Client: The target is a Nudix hydrolase domain-containing protein from Corynebacterium: MPIPDFILKLRSKIGHDPLWLPAVTAVVIRDVPADAPLWAVPEVLMVRRVDNGEWTPVCGITEPGEEPHVTAVREVKEETGLDAKVEALLGVGAVGPVTYGNGDVSSYMDTAMRLSVVGDDVPVVGDDENSDVGWFSVARLPATNPRFRMVIADAVAQMKHPGGFRPRMGYTKRSR

The starting minibinder is: DDDEELKRLFRRNPEAFDDFLRYFILDGGFPEDPDPDDDDLDYLFEDDDERSRRFRRYYRRYRRQIRRFFRRQ

Predicted starting complex, target first:
Amino acid sequence: MPIPDFILKLRSKIGHDPLWLPAVTAVVIRDVPADAPLWAVPEVLMVRRVDNGEWTPVCGITEPGEEPHVTAVREVKEETGLDAKVEALLGVGAVGPVTYGNGDVSSYMDTAMRLSVVGDDVPVVGDDENSDVGWFSVARLPATNPRFRMVIADAVAQMKHPGGFRPRMGYTKRSR
Amino acid sequence: DDDEELKRLFRRNPEAFDDFLRYFILDGGFPEDPDPDDDDLDYLFEDDDERSRRFRRYYRRYRRQIRRFFRRQ
Repeated sequence: MPIPDFILKLRSKIGHDPLWLPAVTAVVIRDVPADAPLWAVPEVLMVRRVDNGEWTPVCGITEPGEEPHVTAVREVKEETGLDAKVEALLGVGAVGPVTYGNGDVSSYMDTAMRLSVVGDDVPVVGDDENSDVGWFSVARLPATNPRFRMVIADAVAQMKHPGGFRPRMGYTKRSR
Repeated sequence: DDDEELKRLFRRNPEAFDDFLRYFILDGGFPEDPDPDDDDLDYLFEDDDERSRRFRRYYRRYRRQIRRFFRRQ
């Protein structure tokens, strides 16, 4: 994951101590063609991280003063070369703490959104943070974190039934 | 076979296809025979009304057939 300049400045002062940062998860969905069979399923854009080999949706840190929907579009463009637009809010939730290979510790408030591609839908690996990119059937996802399965399922549900979808509030069990 | 039963269900009730797909995506990271404490899975499903609880019981009963169906498509 590229380290934004504002984080580098903070790290120069606090070292590896925990940070609490805003982030987005951009779930880019490609629906089935109009003439597809009844049981055809949509596809989701995923990238493969260099640091751990994990497949994920596009994720990124929101810069100071940046709105989360702007972050989502920017990160999709940077990581995959695709132009995309935000279609819906999927939810918000806490992520982490994550300990990185260099010892840095960060936690996130994540905003998950569904996006669609504008124009050409052939992705490329757009930065050094990822080793691969591709479209995956939502029925044949590569191994990925359960949180990512949650936001992908939410994206498909929202797309199929937009009037009946309620955005998710949190990724962890609610206290009772 | 079990696939033909599910195809018949989906032809008769296309909205069930969408519901099963949502649950299949959520369920895909869990073991074939999940922990008997069903409460651990409930946090993945936001709806908690009587209709949703009944659908989740139905999904769990046919879980193996549904998982096989979607993985083959």

Consultant: All structures and changes in binding here are computed, not measured.

Client: Which better describes the variant with D to E at position 38: a stronger predicted binder than the starting baseline, or a weaker one?

Consultant: Neither; it should bind equivalently. Neither acid makes steady target contact from this spot in helix 3, so D38 stays.

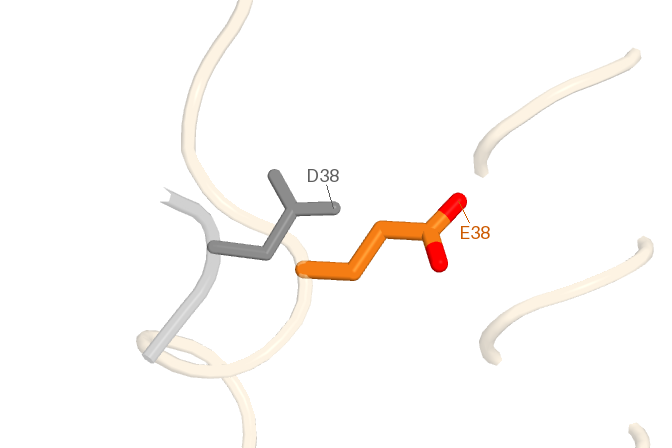
D to E at position 38, old binder overlaid on the new pose, with the old side chain gray, the new orange, and target residues, blue elsewhere, out of range. Here and below, any dashes link polar atoms that lie close in one sampled model; some don't hold up in repeat predictions, and the text doesn't count them.

Client: Does D to E at position 3 leave predicted binding intact?

Consultant: Yes, essentially untouched. This helix 1 position has no lasting target contact either way. The baseline stands.

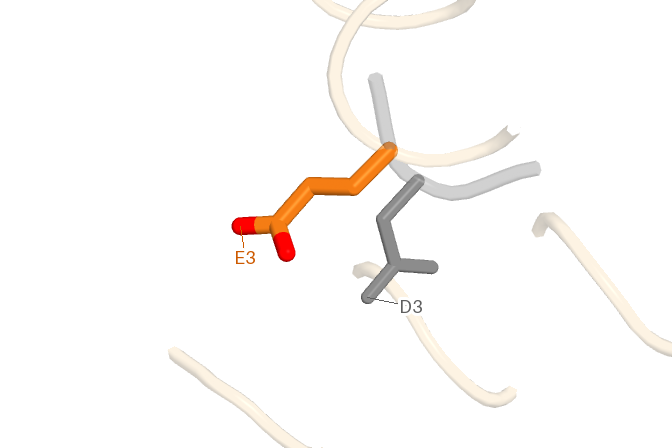
D to E at position 3, with no target residue nearby.

Client: Should the variant with D to T at position 27 bind worse than the baseline?

Consultant: No, it is predicted to bind better and becomes the baseline. In helix 2, D27 has no steady contact, while T27 just grazes target R149. Binder R22 gains contact with target A153, but binder L26 and Y43 lose A153 and K173 respectively. These shifts don't clearly explain the gain.

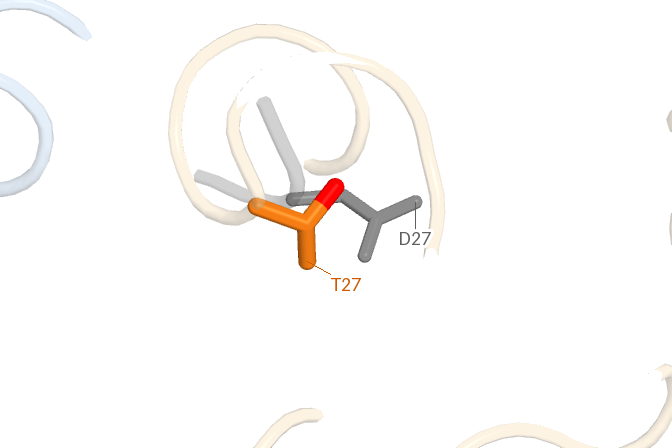
D to T at position 27, with no target residue close enough to draw.

Client: Should F to N at position 17, L to R at 26 and D to S at 40 go into affinity maturation?

Consultant: Optional; predicted binding seems unaffected, so the baseline stays. In helix 2, N17 keeps the contact with target W39 and adds a hydrogen bond to the L38 backbone. R26 still meets target M150 but brings like charge near R149. In helix 3, S40 gives up the salt bridge to target K173, which binder D42 takes over, perhaps compensating.

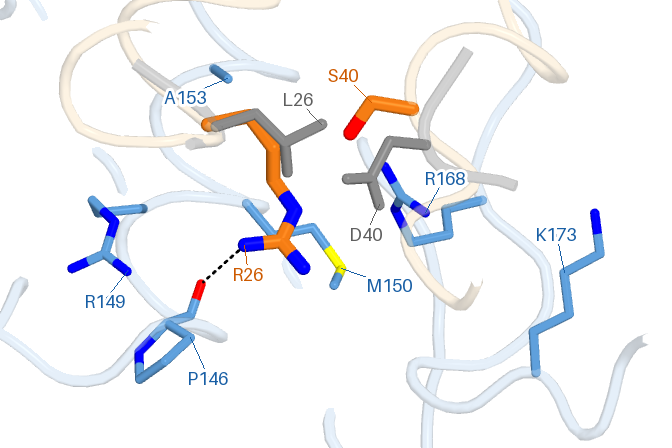
L to R at position 26 and D to S at 40, near target R149, M150 and K173.

Client: With K to R at position 7, F to Y at 24 and D to E at 35, is the predicted binder stronger or weaker?

Consultant: Stronger, and all three carry forward. R7 in helix 1 and Y24 in helix 2 keep their predecessors' contacts with target W39 and A139, and loop position 35 stays free. Elsewhere, binder Y43 gains packing against target M150 and a hydrogen bond to D154, which loses its salt bridge to binder R22. That rearrangement may help, but no single substitution can be credited.

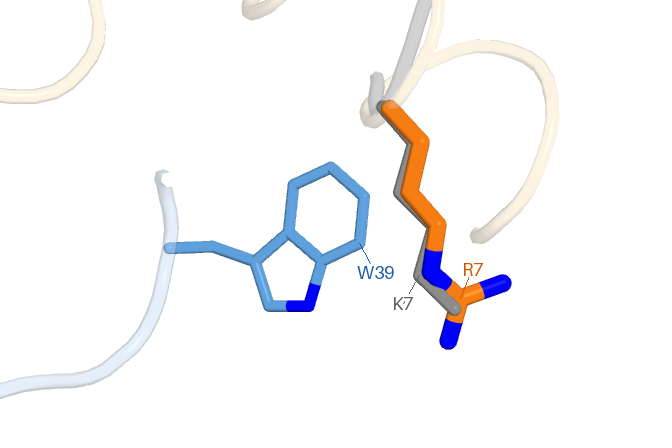
K to R at position 7, beside target W39.

Client: Do E to D at position 15, A to L at 16, R to D at 22 and S to K at 52 leave predicted binding intact?

Consultant: Yes, and they improve it, giving a new baseline. Position 22 in helix 2 rests against target A157 before and after, but no longer puts a positive charge near target R168. Relieving that repulsion is a plausible cause, though it isn't isolated. D15 only brushes target H161, and positions 16 and 52 make no steady contact.

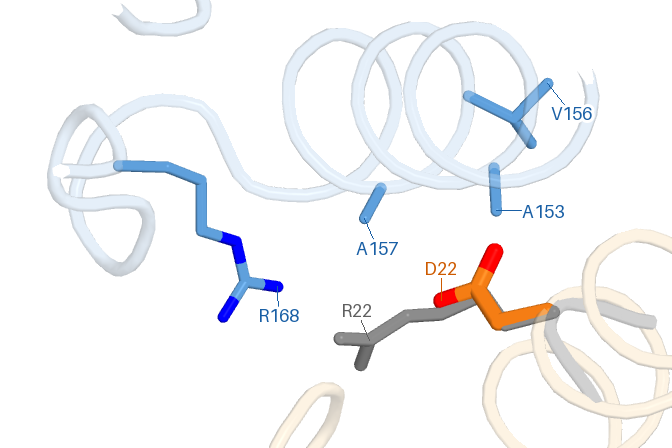
R to D at position 22, near target A157 and R168.

Client: Should the variant with E to D at position 32 bind worse than the baseline?

Consultant: No, it is expected to bind about the same. Neither version of this loop residue engages the target, and E32 stays.

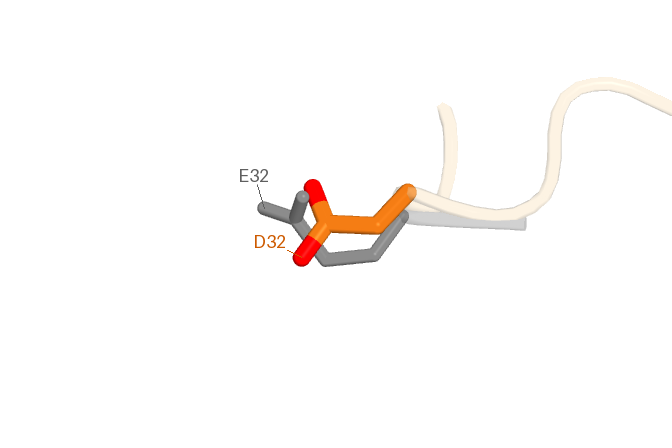
E to D at position 32, with no target residue nearby.

Client: Should I to Q at position 25, D to Y at 40 and L to E at 44 go into affinity maturation?

Consultant: No; they seem to undermine predicted binding. I25 in helix 2 fills a hydrophobic patch of target V138, I152, A153 and V156. Polar Q25 loses I152 and V156, despite adding a backbone hydrogen bond to R149. Y40 drops the salt bridge to target K173, and position 44 remains marginal. Since an earlier variant tolerates losing D40, I suspect position 25 most.

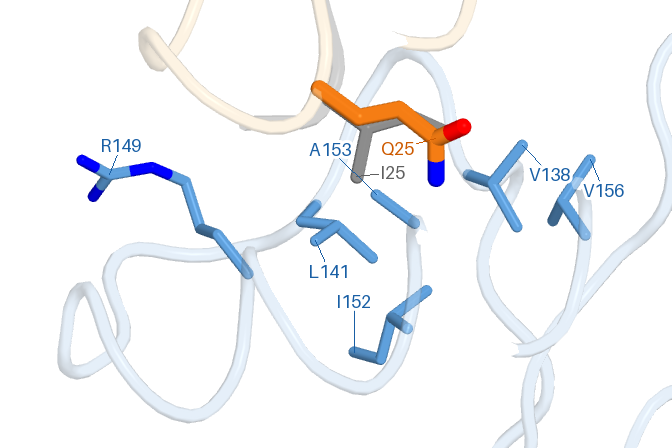
I to Q at position 25, among target V138, I152, A153 and V156.

Client: Do F to L at position 10, L to A at 26 and R to G at 72 make a stronger or weaker predicted binder?

Consultant: A weaker one, so they are dropped. A26 retains its contacts with target R149 and M150, though with less surface to bury. Position 10 in helix 1 stays peripheral, and G72 loses a faint contact with target R140. Binder Y43 also loses its hydrogen bond to target D154. That could matter, as could glycine loosening helix 4.

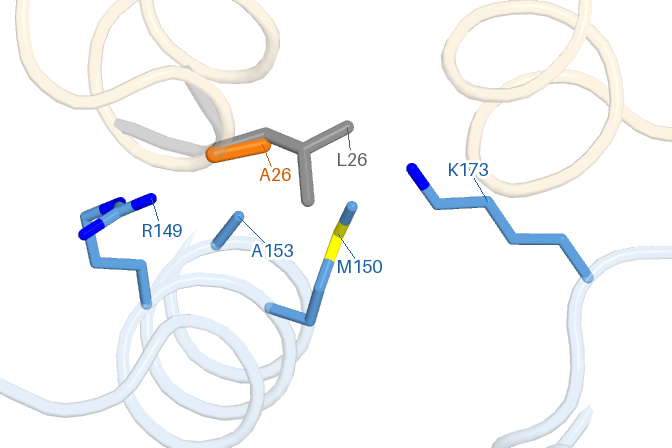
L to A at position 26, near target R149 and M150.

Client: Do D to Y at position 15, I to Y at 25 and Q to D at 73 leave predicted binding intact?

Consultant: No, they impair it severely and are discarded. No reliable binding arrangement emerges, so the new contacts are unknown. In the baseline, D15 skims target H161, the terminal Q73 hydrogen-bonds through its backbone to R140, and I25 occupies the hydrophobic patch. Tyrosine may be too bulky for that patch, but this is an inference.

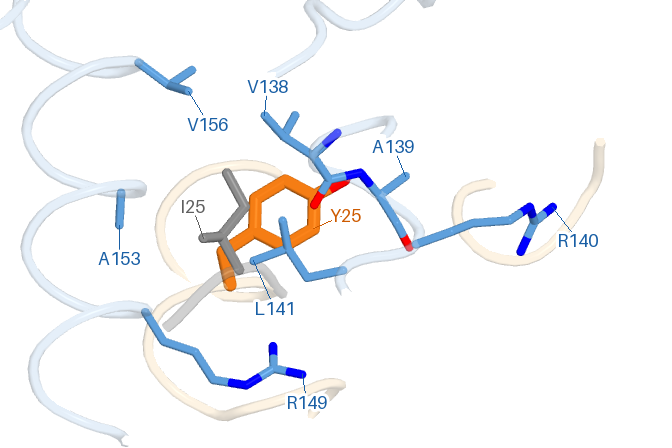
I to Y at position 25, with target V138, A153 and V156.

Client: Should the variant with D to F at position 15, E to D at 46 and F to M at 70 bind worse?

Consultant: No, about the same in the predictions, so the baseline holds. F15 settles against target H161, while the shorter D46, in a loop, loses the salt bridge to target R168. Position 70 in helix 4 only grazes target A139 either way. The changes may offset each other or simply matter little.

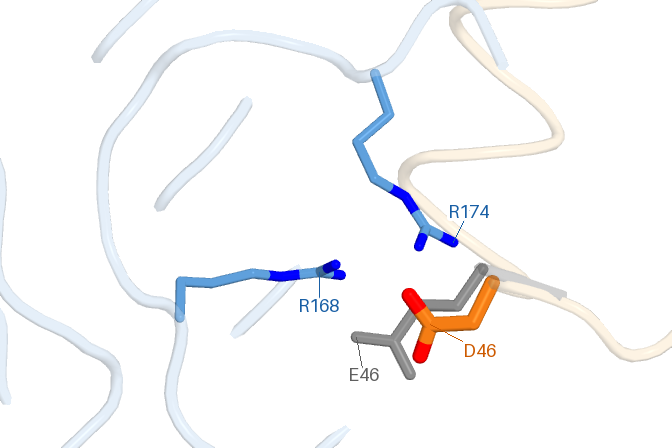
E to D at position 46, near target R168 and R174.

Client: Should D to R at position 39, F to I at 69 and Q to W at 73 go into affinity maturation?

Consultant: No; they are predicted to weaken binding. D39 in helix 3 lies against target K173 and R174, whereas R39 keeps only R174 and brings positive charge to a basic stretch, a possible cause. I69 still touches target W39, and W73 adds contacts with P37 and W39, yet the combination falls short.

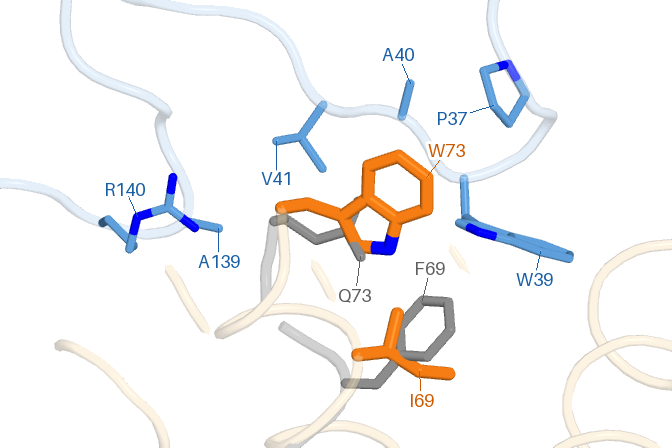
Q to W at position 73 and F to I at 69, near target P37, W39 and R140.

Client: With P to V at position 14, D to W at 18 and D to Y at 22, is the predicted binder stronger or weaker?

Consultant: Neither, and the baseline stays. Along helix 2, V14 keeps the contact with target L38. W18 trades a hydrogen bond to target H161 for packing against P42 and V156. Y22 keeps A157 and also reaches V156, which binder I25 loses. Position 22 apparently need not be acidic.

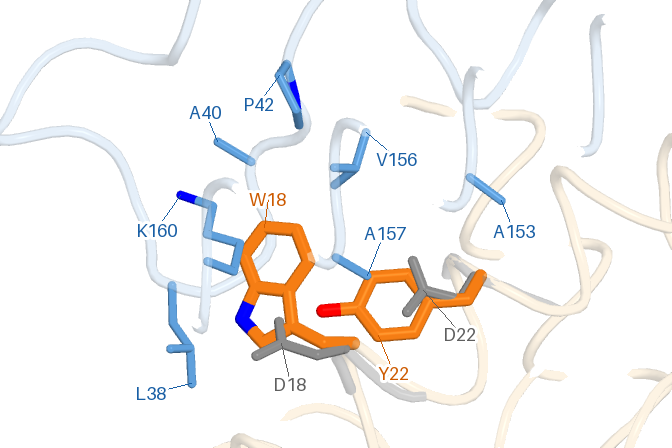
D to W at position 18 and D to Y at 22, near target P42, V156, A157 and K160.

Client: Do L to T at position 21, D to L at 39, Y to R at 43 and E to V at 46 leave predicted binding intact?

Consultant: No, they impair it greatly and are dropped. T21 in helix 2 hardly reaches target V41 and V138, where leucine packs. R43 in helix 3 forms a salt bridge with target D154 but loses tyrosine's contacts with M150 and K173, and puts like charge beside R168. L39 loses target R174, and V46 loses the bridge to R168. Several supports go together, so the blame can't be divided.

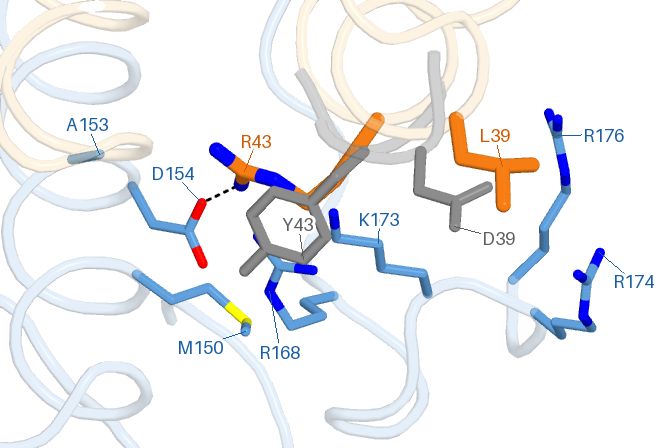
Y to R at position 43 and D to L at 39, near target M150, D154, R168 and K173.

Client: Should the variant with D to Q at position 18, Y to Q at 24, I to F at 25 and F to L at 70 bind worse?

Consultant: Yes, far worse in the predictions, so it is set aside. F25 gains target L141 but loses V156, and binder L21 loses V41 and V138, suggesting that the ring displaces helix 2. Q18 loses the hydrogen bond to target H161, Q24 swaps packing on A139 for a hydrogen bond to its backbone, and L70 remains peripheral.

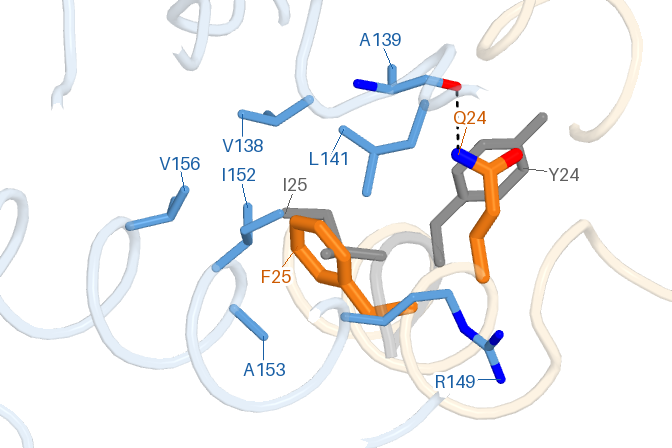
I to F at position 25 and Y to Q at 24, near target V138, A139, L141 and V156.

Client: Should F to M at position 69 go into affinity maturation?

Consultant: Optional; predicted binding seems unaffected, and F69 stays. M69 in helix 4 has much less contact with target W39, but binder Q73 gains a hydrogen bond to that residue's backbone and contacts with V41 and A139, possibly compensating.

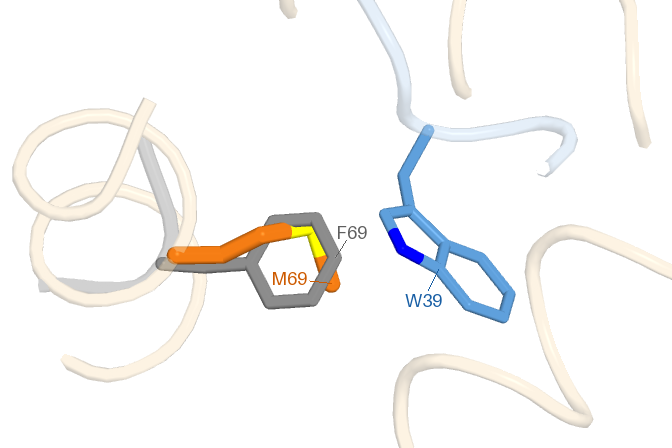
F to M at position 69, beside target W39.

Client: Does D to L at position 15 make a stronger or weaker predicted binder?

Consultant: Neither. Both side chains merely brush target H161, so charge seems unimportant at this edge. D15 stays.

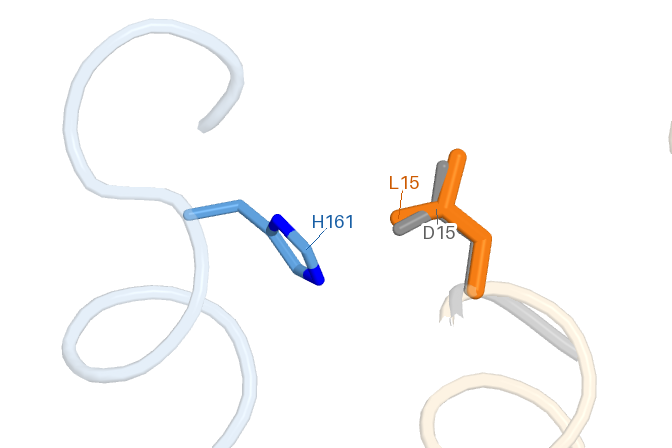
D to L at position 15, beside target H161.

Client: Do Y to F at position 24, P to M at 31 and Q to E at 65 leave predicted binding intact?

Consultant: Yes, essentially untouched, so the baseline stands. F24 rests on target A139 as tyrosine does, suggesting the hydroxyl is dispensable. Positions 31, in a loop, and 65, in helix 4, make no steady contact.

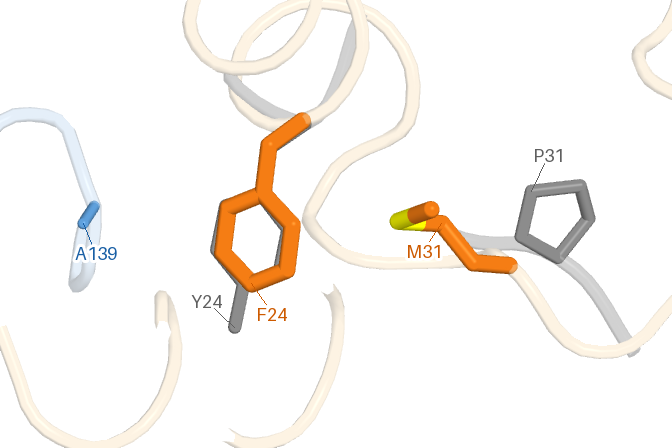
Y to F at position 24 and P to M at 31, with target A139.

Client: Which design is best overall?

Consultant: The baseline carrying R7, D15, L16, D22, Y24, T27, E35 and K52, predicted to bind far better than the start: DDDEELRRLFRRNPDLFDDFLDYYILTGGFPEDPEPDDDDLDYLFEDDDERKRRFRRYYRRYRRQIRRFFRRQ

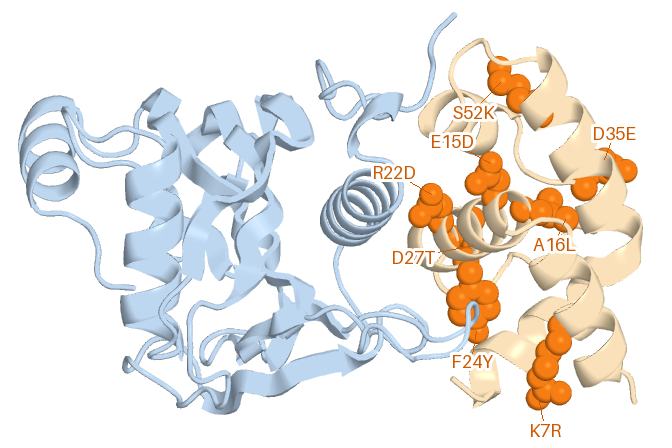
The final complex, target pale blue and binder pale orange, with side chains that differ from the start as orange spheres.

Client: What does this target want from a binder?

Consultant: The predictions favor an aliphatic core on helix 2: L21 against target V41 and V138, and I25 against V138, I152, A153 and V156. Beside it, they favor an aromatic at binder position 24 on target A139, and L26 on M150. Binder Y43 spans target M150, D154, R168 and K173, while binder R7, R11, F17 and F69 gather around target W39, with some latitude at 17 and 69. Binder acids at 39, 40, 42 and 46 complement target R168, K173, R174 and R176, though individual salt bridges appear expendable.

Avoid polar or aromatic replacements for I25, a small polar residue at 21, and arginine at 22, 39 or 43, near the target's own positive charges. Each of these warnings rests on variants with several substitutions, so they remain inferences.